User: My target is a DUF2846 domain-containing protein from Pseudomonadota, and my binder is an antibody Fv.

Target: MSAIPRLAFATLIQSLSLVATSAAPGPSELTGAQIKTVFVGNVISEGAHWSAYLLPDGRTKSIELGRPHQGHWKIVGKELCVSISTGVEPECWTVLRKGKAYLLRAHGQDLYEVTPEPLSSKYPFD

Starting Fv: VH: QVQLVQSGAEVKKPGASVKVSCKASGYNFLALYMHWVRQAPGQGLEWMGETRVYRGRTTYNEKFKGKATMTRDTSTSTAYMELSSLRSEDTAVYYCTILHSLKKDLRYWGQGTLVTVSS VL: DIVMTQTPLSLSVTPGQPASISCRSSQSLLRFNGNDYLEWYLQKPGQSPKLLIYKASNRASGVPDRFSGSGSGTDFTLKISRVEAEDVGVYYCFQFFYEQYTFGQGTKLEIK

Predicted starting complex, target first:
Amino acid sequence: MSAIPRLAFATLIQSLSLVATSAAPGPSELTGAQIKTVFVGNVISEGAHWSAYLLPDGRTKSIELGRPHQGHWKIVGKELCVSISTGVEPECWTVLRKGKAYLLRAHGQDLYEVTPEPLSSKYPFD
Amino acid sequence: QVQLVQSGAEVKKPGASVKVSCKASGYNFLALYMHWVRQAPGQGLEWMGETRVYRGRTTYNEKFKGKATMTRDTSTSTAYMELSSLRSEDTAVYYCTILHSLKKDLRYWGQGTLVTVSS
Amino acid sequence: DIVMTQTPLSLSVTPGQPASISCRSSQSLLRFNGNDYLEWYLQKPGQSPKLLIYKASNRASGVPDRFSGSGSGTDFTLKISRVEAEDVGVYYCFQFFYEQYTFGQGTKLEIK
């Protein structure tokens, strides 16, 4: 077993593939460009406490605990930053794809699972 | 398995302060809205306020502004509620709770902490 | 604040008979997603409150099917089709629609 390309070694065949497969991705992290494509122009909902509409012009319209807010979003590197509440610092997340849904991650923790969807009449975002 | 474990009962004199702790386990603490509810002896339930743990923002019931201070420590997954200038009418059981209206499996209550204020 | 008004405040029921508790809110609890943000809790003697019903009509996990919630907007009802001895305690409705979140006054259920 002198080279990785041969992988005929009893020591490594599936193990090198297993190192590659043990590094096999969980949810894929989105780039900033991918975040823009998936999220901008769409509504995301935390499910219990807030929903937010990310307008193409950089504005955010949200409802939190029944109260409407207005603010802004931006993408900085691979993070999406969204103003959920008026006068509060935005929440900033990296985004991971999980099937048809996305995980919003901060501080190494998956905080929310969202499925961005088009604005519709079920939302009060005009 | 989610658990909310509160600090033990306290007996205080009028004018003192008390700080009740609520340690959360089995859940992502940063994603929580932690609520506090009080129940005076023989009385109903009264919502006191909440902390959105992510940045520690607290929303108070107006009745308890200036009386209650709600904080959290993310390194210990612990929420706190402090009452100042205690009076006898502050005698109650105080609960921490996770109140989610859309997710049935995220309804957890602490065991309650009795605070007794007597001279 | 949204005022939650329960009737009756006290209820004495023969075992096996139905019971009904009304909750009225001073404002609609119906959100744009089609859900009413109204919950029902039971607090048994010496215990913390436990969720019975969420979103006005959905039974929480482990709650017997003799409990049912109904209503929308401002008027809500909790029904127990056949009261059992273990159902003794205080029932609260709770609005989670708009802060300042509020409980009803409570309805004490006793066995007669």

Where is the site?

Advisor: It spans strands and loops, including target E46 to H49, E64 to R67, V88 to E91 and A106 to E113, and mixes acidic side chains with hydrophobic patches. All structures and binding effects here come from computation rather than measurement. Numbering is sequential along each chain; binder residues carry VH or VL, and unprefixed residues are the target's.

User: Is VH R55K/R57L/L102Q with VL E99K tolerated without loss of affinity?

Advisor: No, predicted affinity falls sharply. In the parent sequence, VH R55, VH R57 and VL E99 form salt bridges with E89, E64 and R67, respectively. This candidate has no reliable pose, so disrupted charge pairing is only a plausible cause.

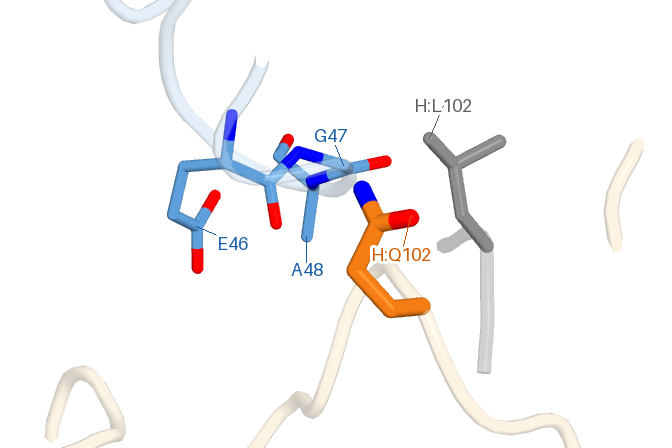
VH L102Q is overlaid on the parent pose near E46, G47 and A48, with the old side chain gray, the new one orange and target residues blue. Only one of the repeated predictions is pictured each time, with dashes for its possible hydrogen bonds; the text follows the consensus of the predictions, so the two can differ.

User: Does binding get worse or better with VH L102Q plus VL F97Y/Y98E/E99Y?

Advisor: Much worse, the prediction says. VL Y98 originally lies against G66 and R67, and tyrosine cannot replace the salt bridge from VL E99 to R67. The candidate's placement is too uncertain to reveal new contacts.

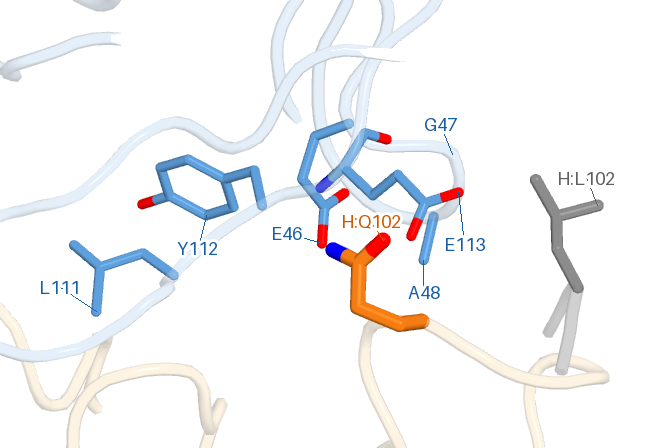
VH L102Q is overlaid on the parent pose near G47, L111 and Y112.

User: Is binding preserved with VH Y54E/L102F plus VL F32Y/Y37F?

Advisor: Yes, predicted binding is essentially preserved, and the parent sequence stays. VH E54 trades the tyrosine's packing against A106 and H107 for hydrogen bonds to W93 and Y112, but sits near the like-charged E91. VH F102 shifts from G47 to L111 through E113, and both VL substitutions add contacts. Gains and losses may cancel.

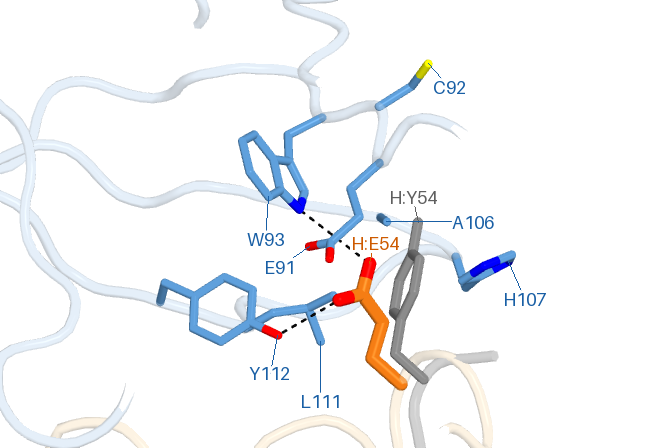
VH Y54E is shown with E91, W93, L111 and Y112.

User: Suppose VH Y54D/S101A were present. Would this be a poorer binder?

Advisor: Yes, a far poorer one is predicted, with no dependable pose. VH S101 only grazes A48, whereas VH Y54 rests against E91, A106, H107 and L111. Aspartate may bring charge near E91 without glutamate's reach to compensating hydrogen bonds.

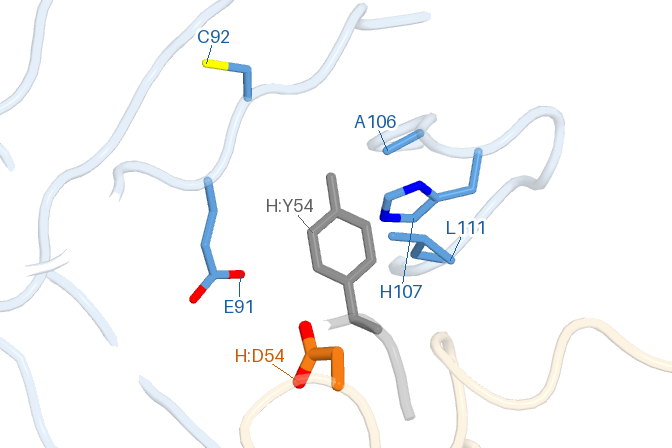
VH Y54D is shown with E91, A106, H107 and L111.

User: Is VH R52K with VL Y98E tolerated?

Advisor: Yes, and predicted affinity improves greatly, making this the parent sequence. VH K52 keeps arginine's salt bridge to E91 and adds one to E64, plus a hydrogen bond to Y112. VL E98 gives up packing against G66 and R67 and just brushes L65. Lysine's compact charged tip may fit better between the acids, though neither substitution is tested alone.

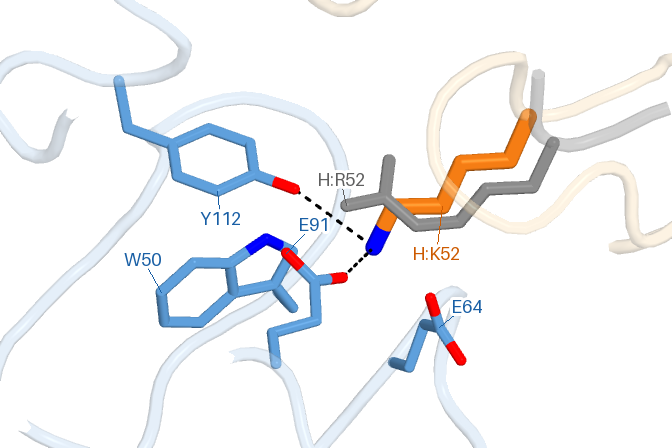
VH R52K is shown with W50, E64, E91 and Y112.

User: Is binding worse or better with VH L30A/R55E?

Advisor: Far worse is the prediction, and no pose can be trusted. Alanine probably loses the packing of VH L30 against H107 and Q109. Glutamate cannot donate the hydrogen bond that VH R55 gives the P90 backbone, and E89 and E91 may repel it.

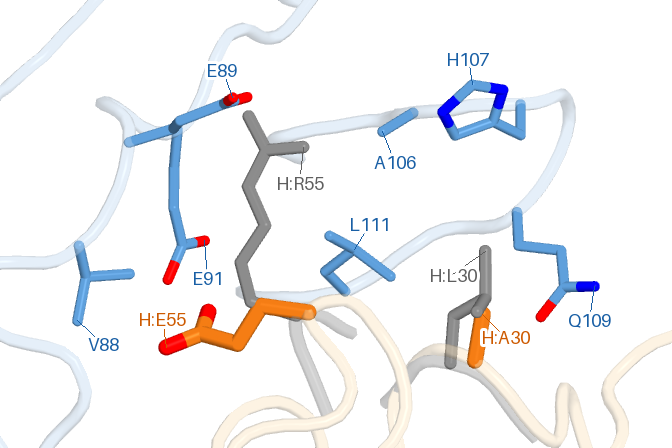
VH L30A/R55E is overlaid on the parent pose near E89, E91, H107 and Q109.

User: Does VH Y33F/Y54H with VL F32M/Y37V preserve binding?

Advisor: No, predicted binding is greatly reduced. Four contacting aromatics change, including VL F32 against I63, Y123 and P124, and VL Y37, which hydrogen-bonds to the A48 backbone. Lost ring surface and hydroxyls could matter, but the new arrangement is unresolved.

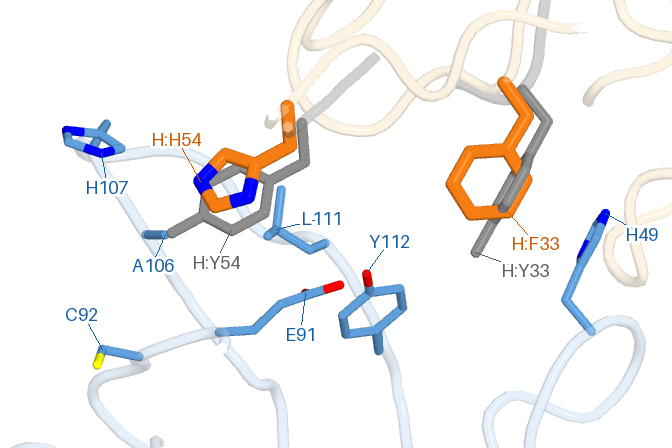
VH Y33F/Y54H is overlaid on the parent pose near H49, E91 and L111.

User: Would VH L99F with VL F97H make a poorer binder?

Advisor: No, a much better one is predicted, and it becomes the parent sequence. Where leucine touches H49, VH F99 covers both A48 and H49, suggesting that a broad ring suits this loop. VL position 97 only skims L65 before and after. Elsewhere, VH S101 gains a hydrogen bond to E46, and VH Y54 one to the C92 backbone.

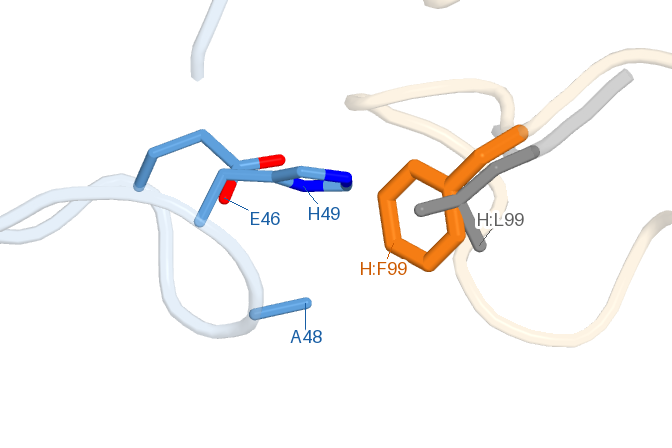
VH L99F is shown with E46, A48 and H49.

User: Can the Fv tolerate VH A31K/S101P/L102I with VL E99G?

Advisor: No, much of the predicted affinity is lost. VH position 31 leaves L111 for Q109 and D110, VH P101 loses the hydrogen bond to E46, and VL G99 loses the R67 salt bridge. VH I102 keeps leucine's contacts, so it seems the least likely cause.

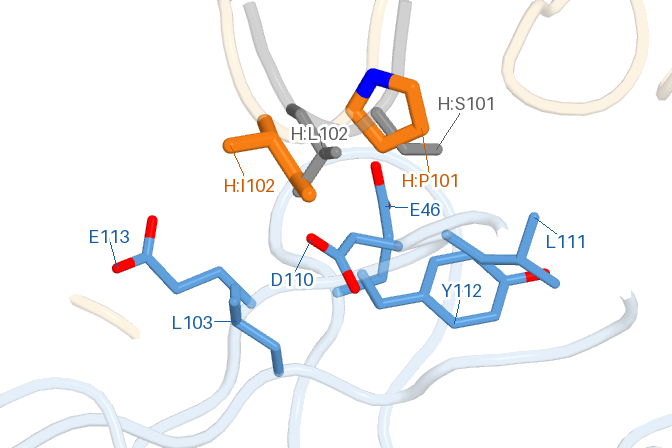
VH S101P/L102I is shown with E46 and D110 through E113.

User: Does VH Y54H/K104H make binding worse or better?

Advisor: Much worse, as modelled. VH H54 retains only L111 among the tyrosine's partners. VH H104 still hydrogen-bonds to E46 but lacks lysine's salt bridge. Histidine, smaller than tyrosine and mostly neutral, seems to fill neither role.

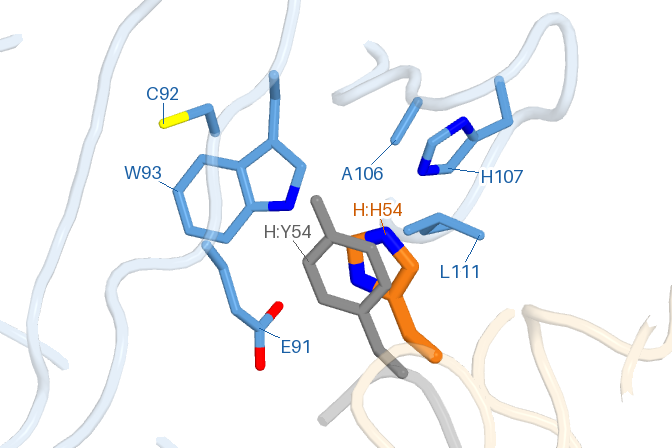
VH Y54H is shown with E91, A106, H107 and L111.

User: Is binding preserved in VH L102I with VL L29I/R31N/Y101R?

Advisor: Preserved and improved in the prediction, so this becomes the parent sequence. VH I102 keeps the contacts from D110 to E113, and VL position 29 stays off the target. VL N31 loses a hydrogen bond to the A48 backbone, and VL R101 loosens contact with L65. Elsewhere, VH L30 gains L111 and VH K52 hydrogen-bonds to Y112, but the contacts don't clearly explain the improvement.

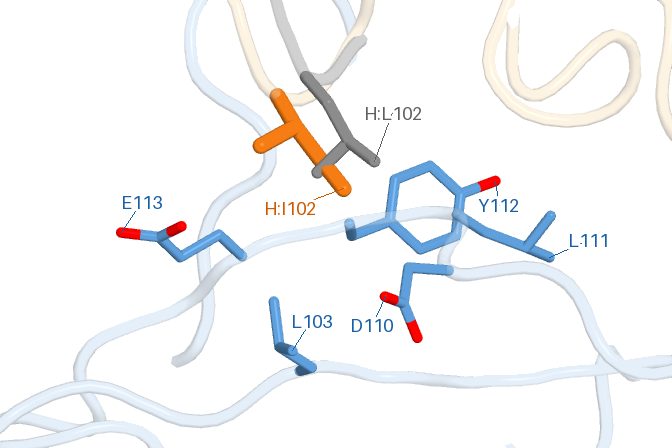
VH L102I is shown with L103 and D110 through E113.

User: Suppose VH E50G/F99T were present. Would binding be poorer?

Advisor: Yes, it is expected to be poorer. VH G50 loses glutamate's hydrogen bond to H49. VH T99 supplies another, but gives up the ring's packing over A48 and H49, apparently an unfavorable trade.

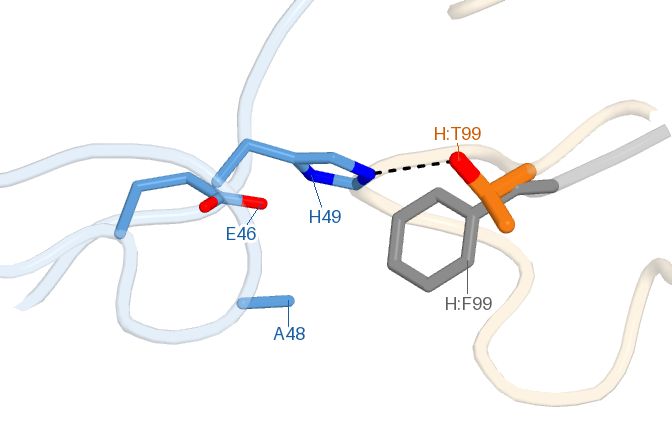
VH F99T is shown with E46, A48 and H49.

User: Is VH S101R with VL Y37W tolerated without losing affinity?

Advisor: No, computed affinity drops. VH R101 keeps serine's packing and adds hydrogen bonds to Y112 and the L111 backbone. VL W37 bonds to the backbone of G47 instead of A48, and VH L30 loses L111. These contacts leave the decline largely unexplained.

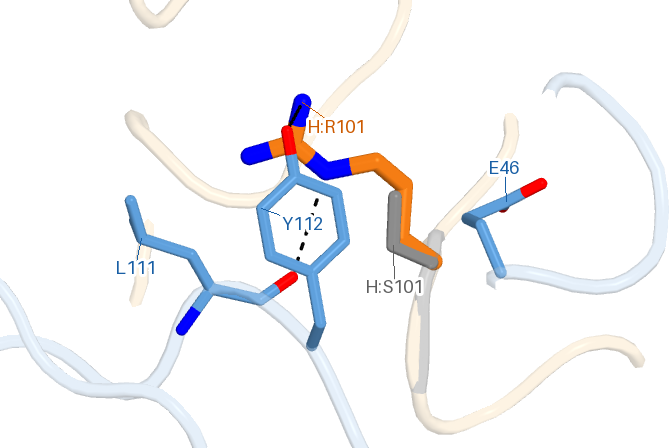
VH S101R is shown with E46, L111 and Y112.

User: Which way does binding go with VH Y33Q/T59S?

Advisor: It is predicted to get far worse. VH Q33 still touches H49 and adds a hydrogen bond, while VH S59 loses only a marginal L65 contact. However, VH F99 comes away from A48 and H49, suggesting that VH Y33 helps support that packing.

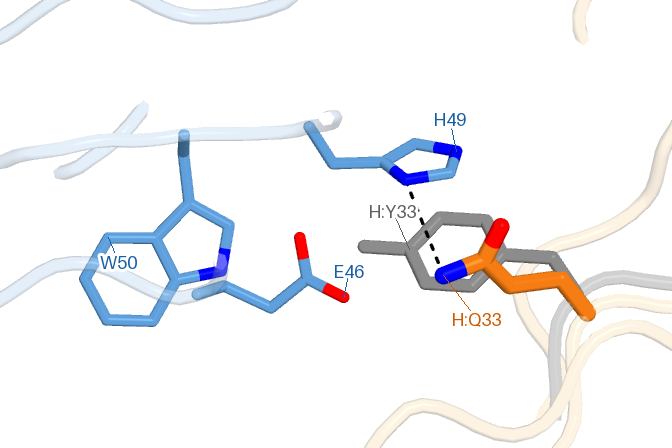
VH Y33Q is shown with E46, H49 and W50.

User: Is binding preserved with VH F99G/S101V plus VL F32I/Y37I?

Advisor: No, modelled binding falls steeply. VH G99 and VL I37 lose their hold around A48, VH V101 loses Y112, and VL I32 keeps Y123 but not I63 or P124. The smaller residues probably cannot span what the three rings cover.

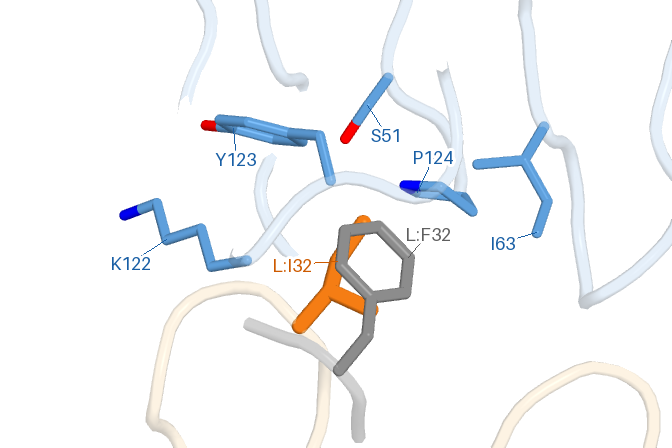
VL F32I is shown with I63, Y123 and P124.

User: Would the binder be poorer with VH A31S/S101H plus VL Y37F/F96Y?

Advisor: Yes, far poorer by prediction. VH S31 and VL Y96 keep their partners, L111 and A48, but VL F37 lacks the hydroxyl that bonds to the A48 backbone. VH H101 loses contact with E46, and VH K104 loses its salt bridge there, perhaps because histidine disturbs the loop.

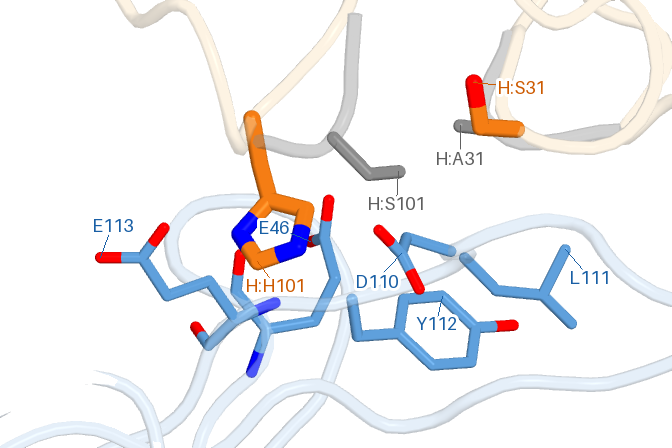
VH A31S/S101H is shown with E46, L111 and Y112.

User: Which candidate is best overall?

Advisor: The one carrying VH R52K/L99F/L102I and VL L29I/R31N/F97H/Y98E/Y101R, predicted to bind far better than the start.

Final Fv: VH: QVQLVQSGAEVKKPGASVKVSCKASGYNFLALYMHWVRQAPGQGLEWMGETKVYRGRTTYNEKFKGKATMTRDTSTSTAYMELSSLRSEDTAVYYCTIFHSIKKDLRYWGQGTLVTVSS VL: DIVMTQTPLSLSVTPGQPASISCRSSQSILNFNGNDYLEWYLQKPGQSPKLLIYKASNRASGVPDRFSGSGSGTDFTLKISRVEAEDVGVYYCFQFHEEQRTFGQGTKLEIK

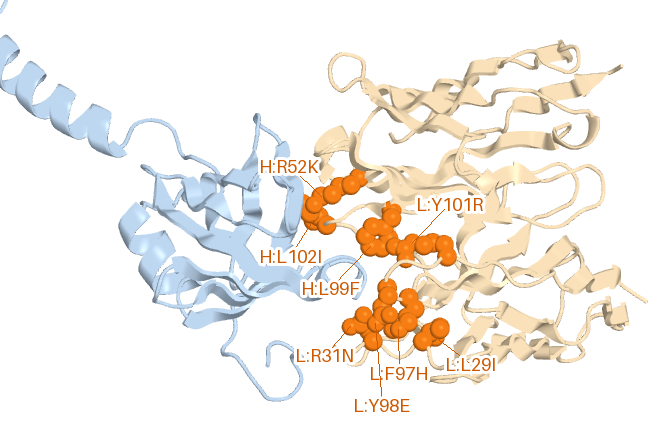
The final complex is shown with the target pale blue, the binder pale orange and substituted side chains as orange spheres.

User: What does this target want from a binder?

Advisor: The predictions favor complementary charges: VH K52 at E91, VH R55 beside E89, VH K104 at E46 and VL E99 at R67. They favor aromatics around A48 and H49, namely VH Y33, VH F99, VL Y37 and VL F96, with VH E50 hydrogen-bonding to H49. The L111 patch suits nonpolar surface from VH L30, VH A31, VH Y54 and VH I102, while VL F32 covers I63, Y123 and P124.

Candidates generally fare worse when they remove or reverse those charges, shrink those rings or replace the small VH S101, and extra hydrogen bonds do not reliably compensate. Because every candidate combines substitutions, each preference remains an inference.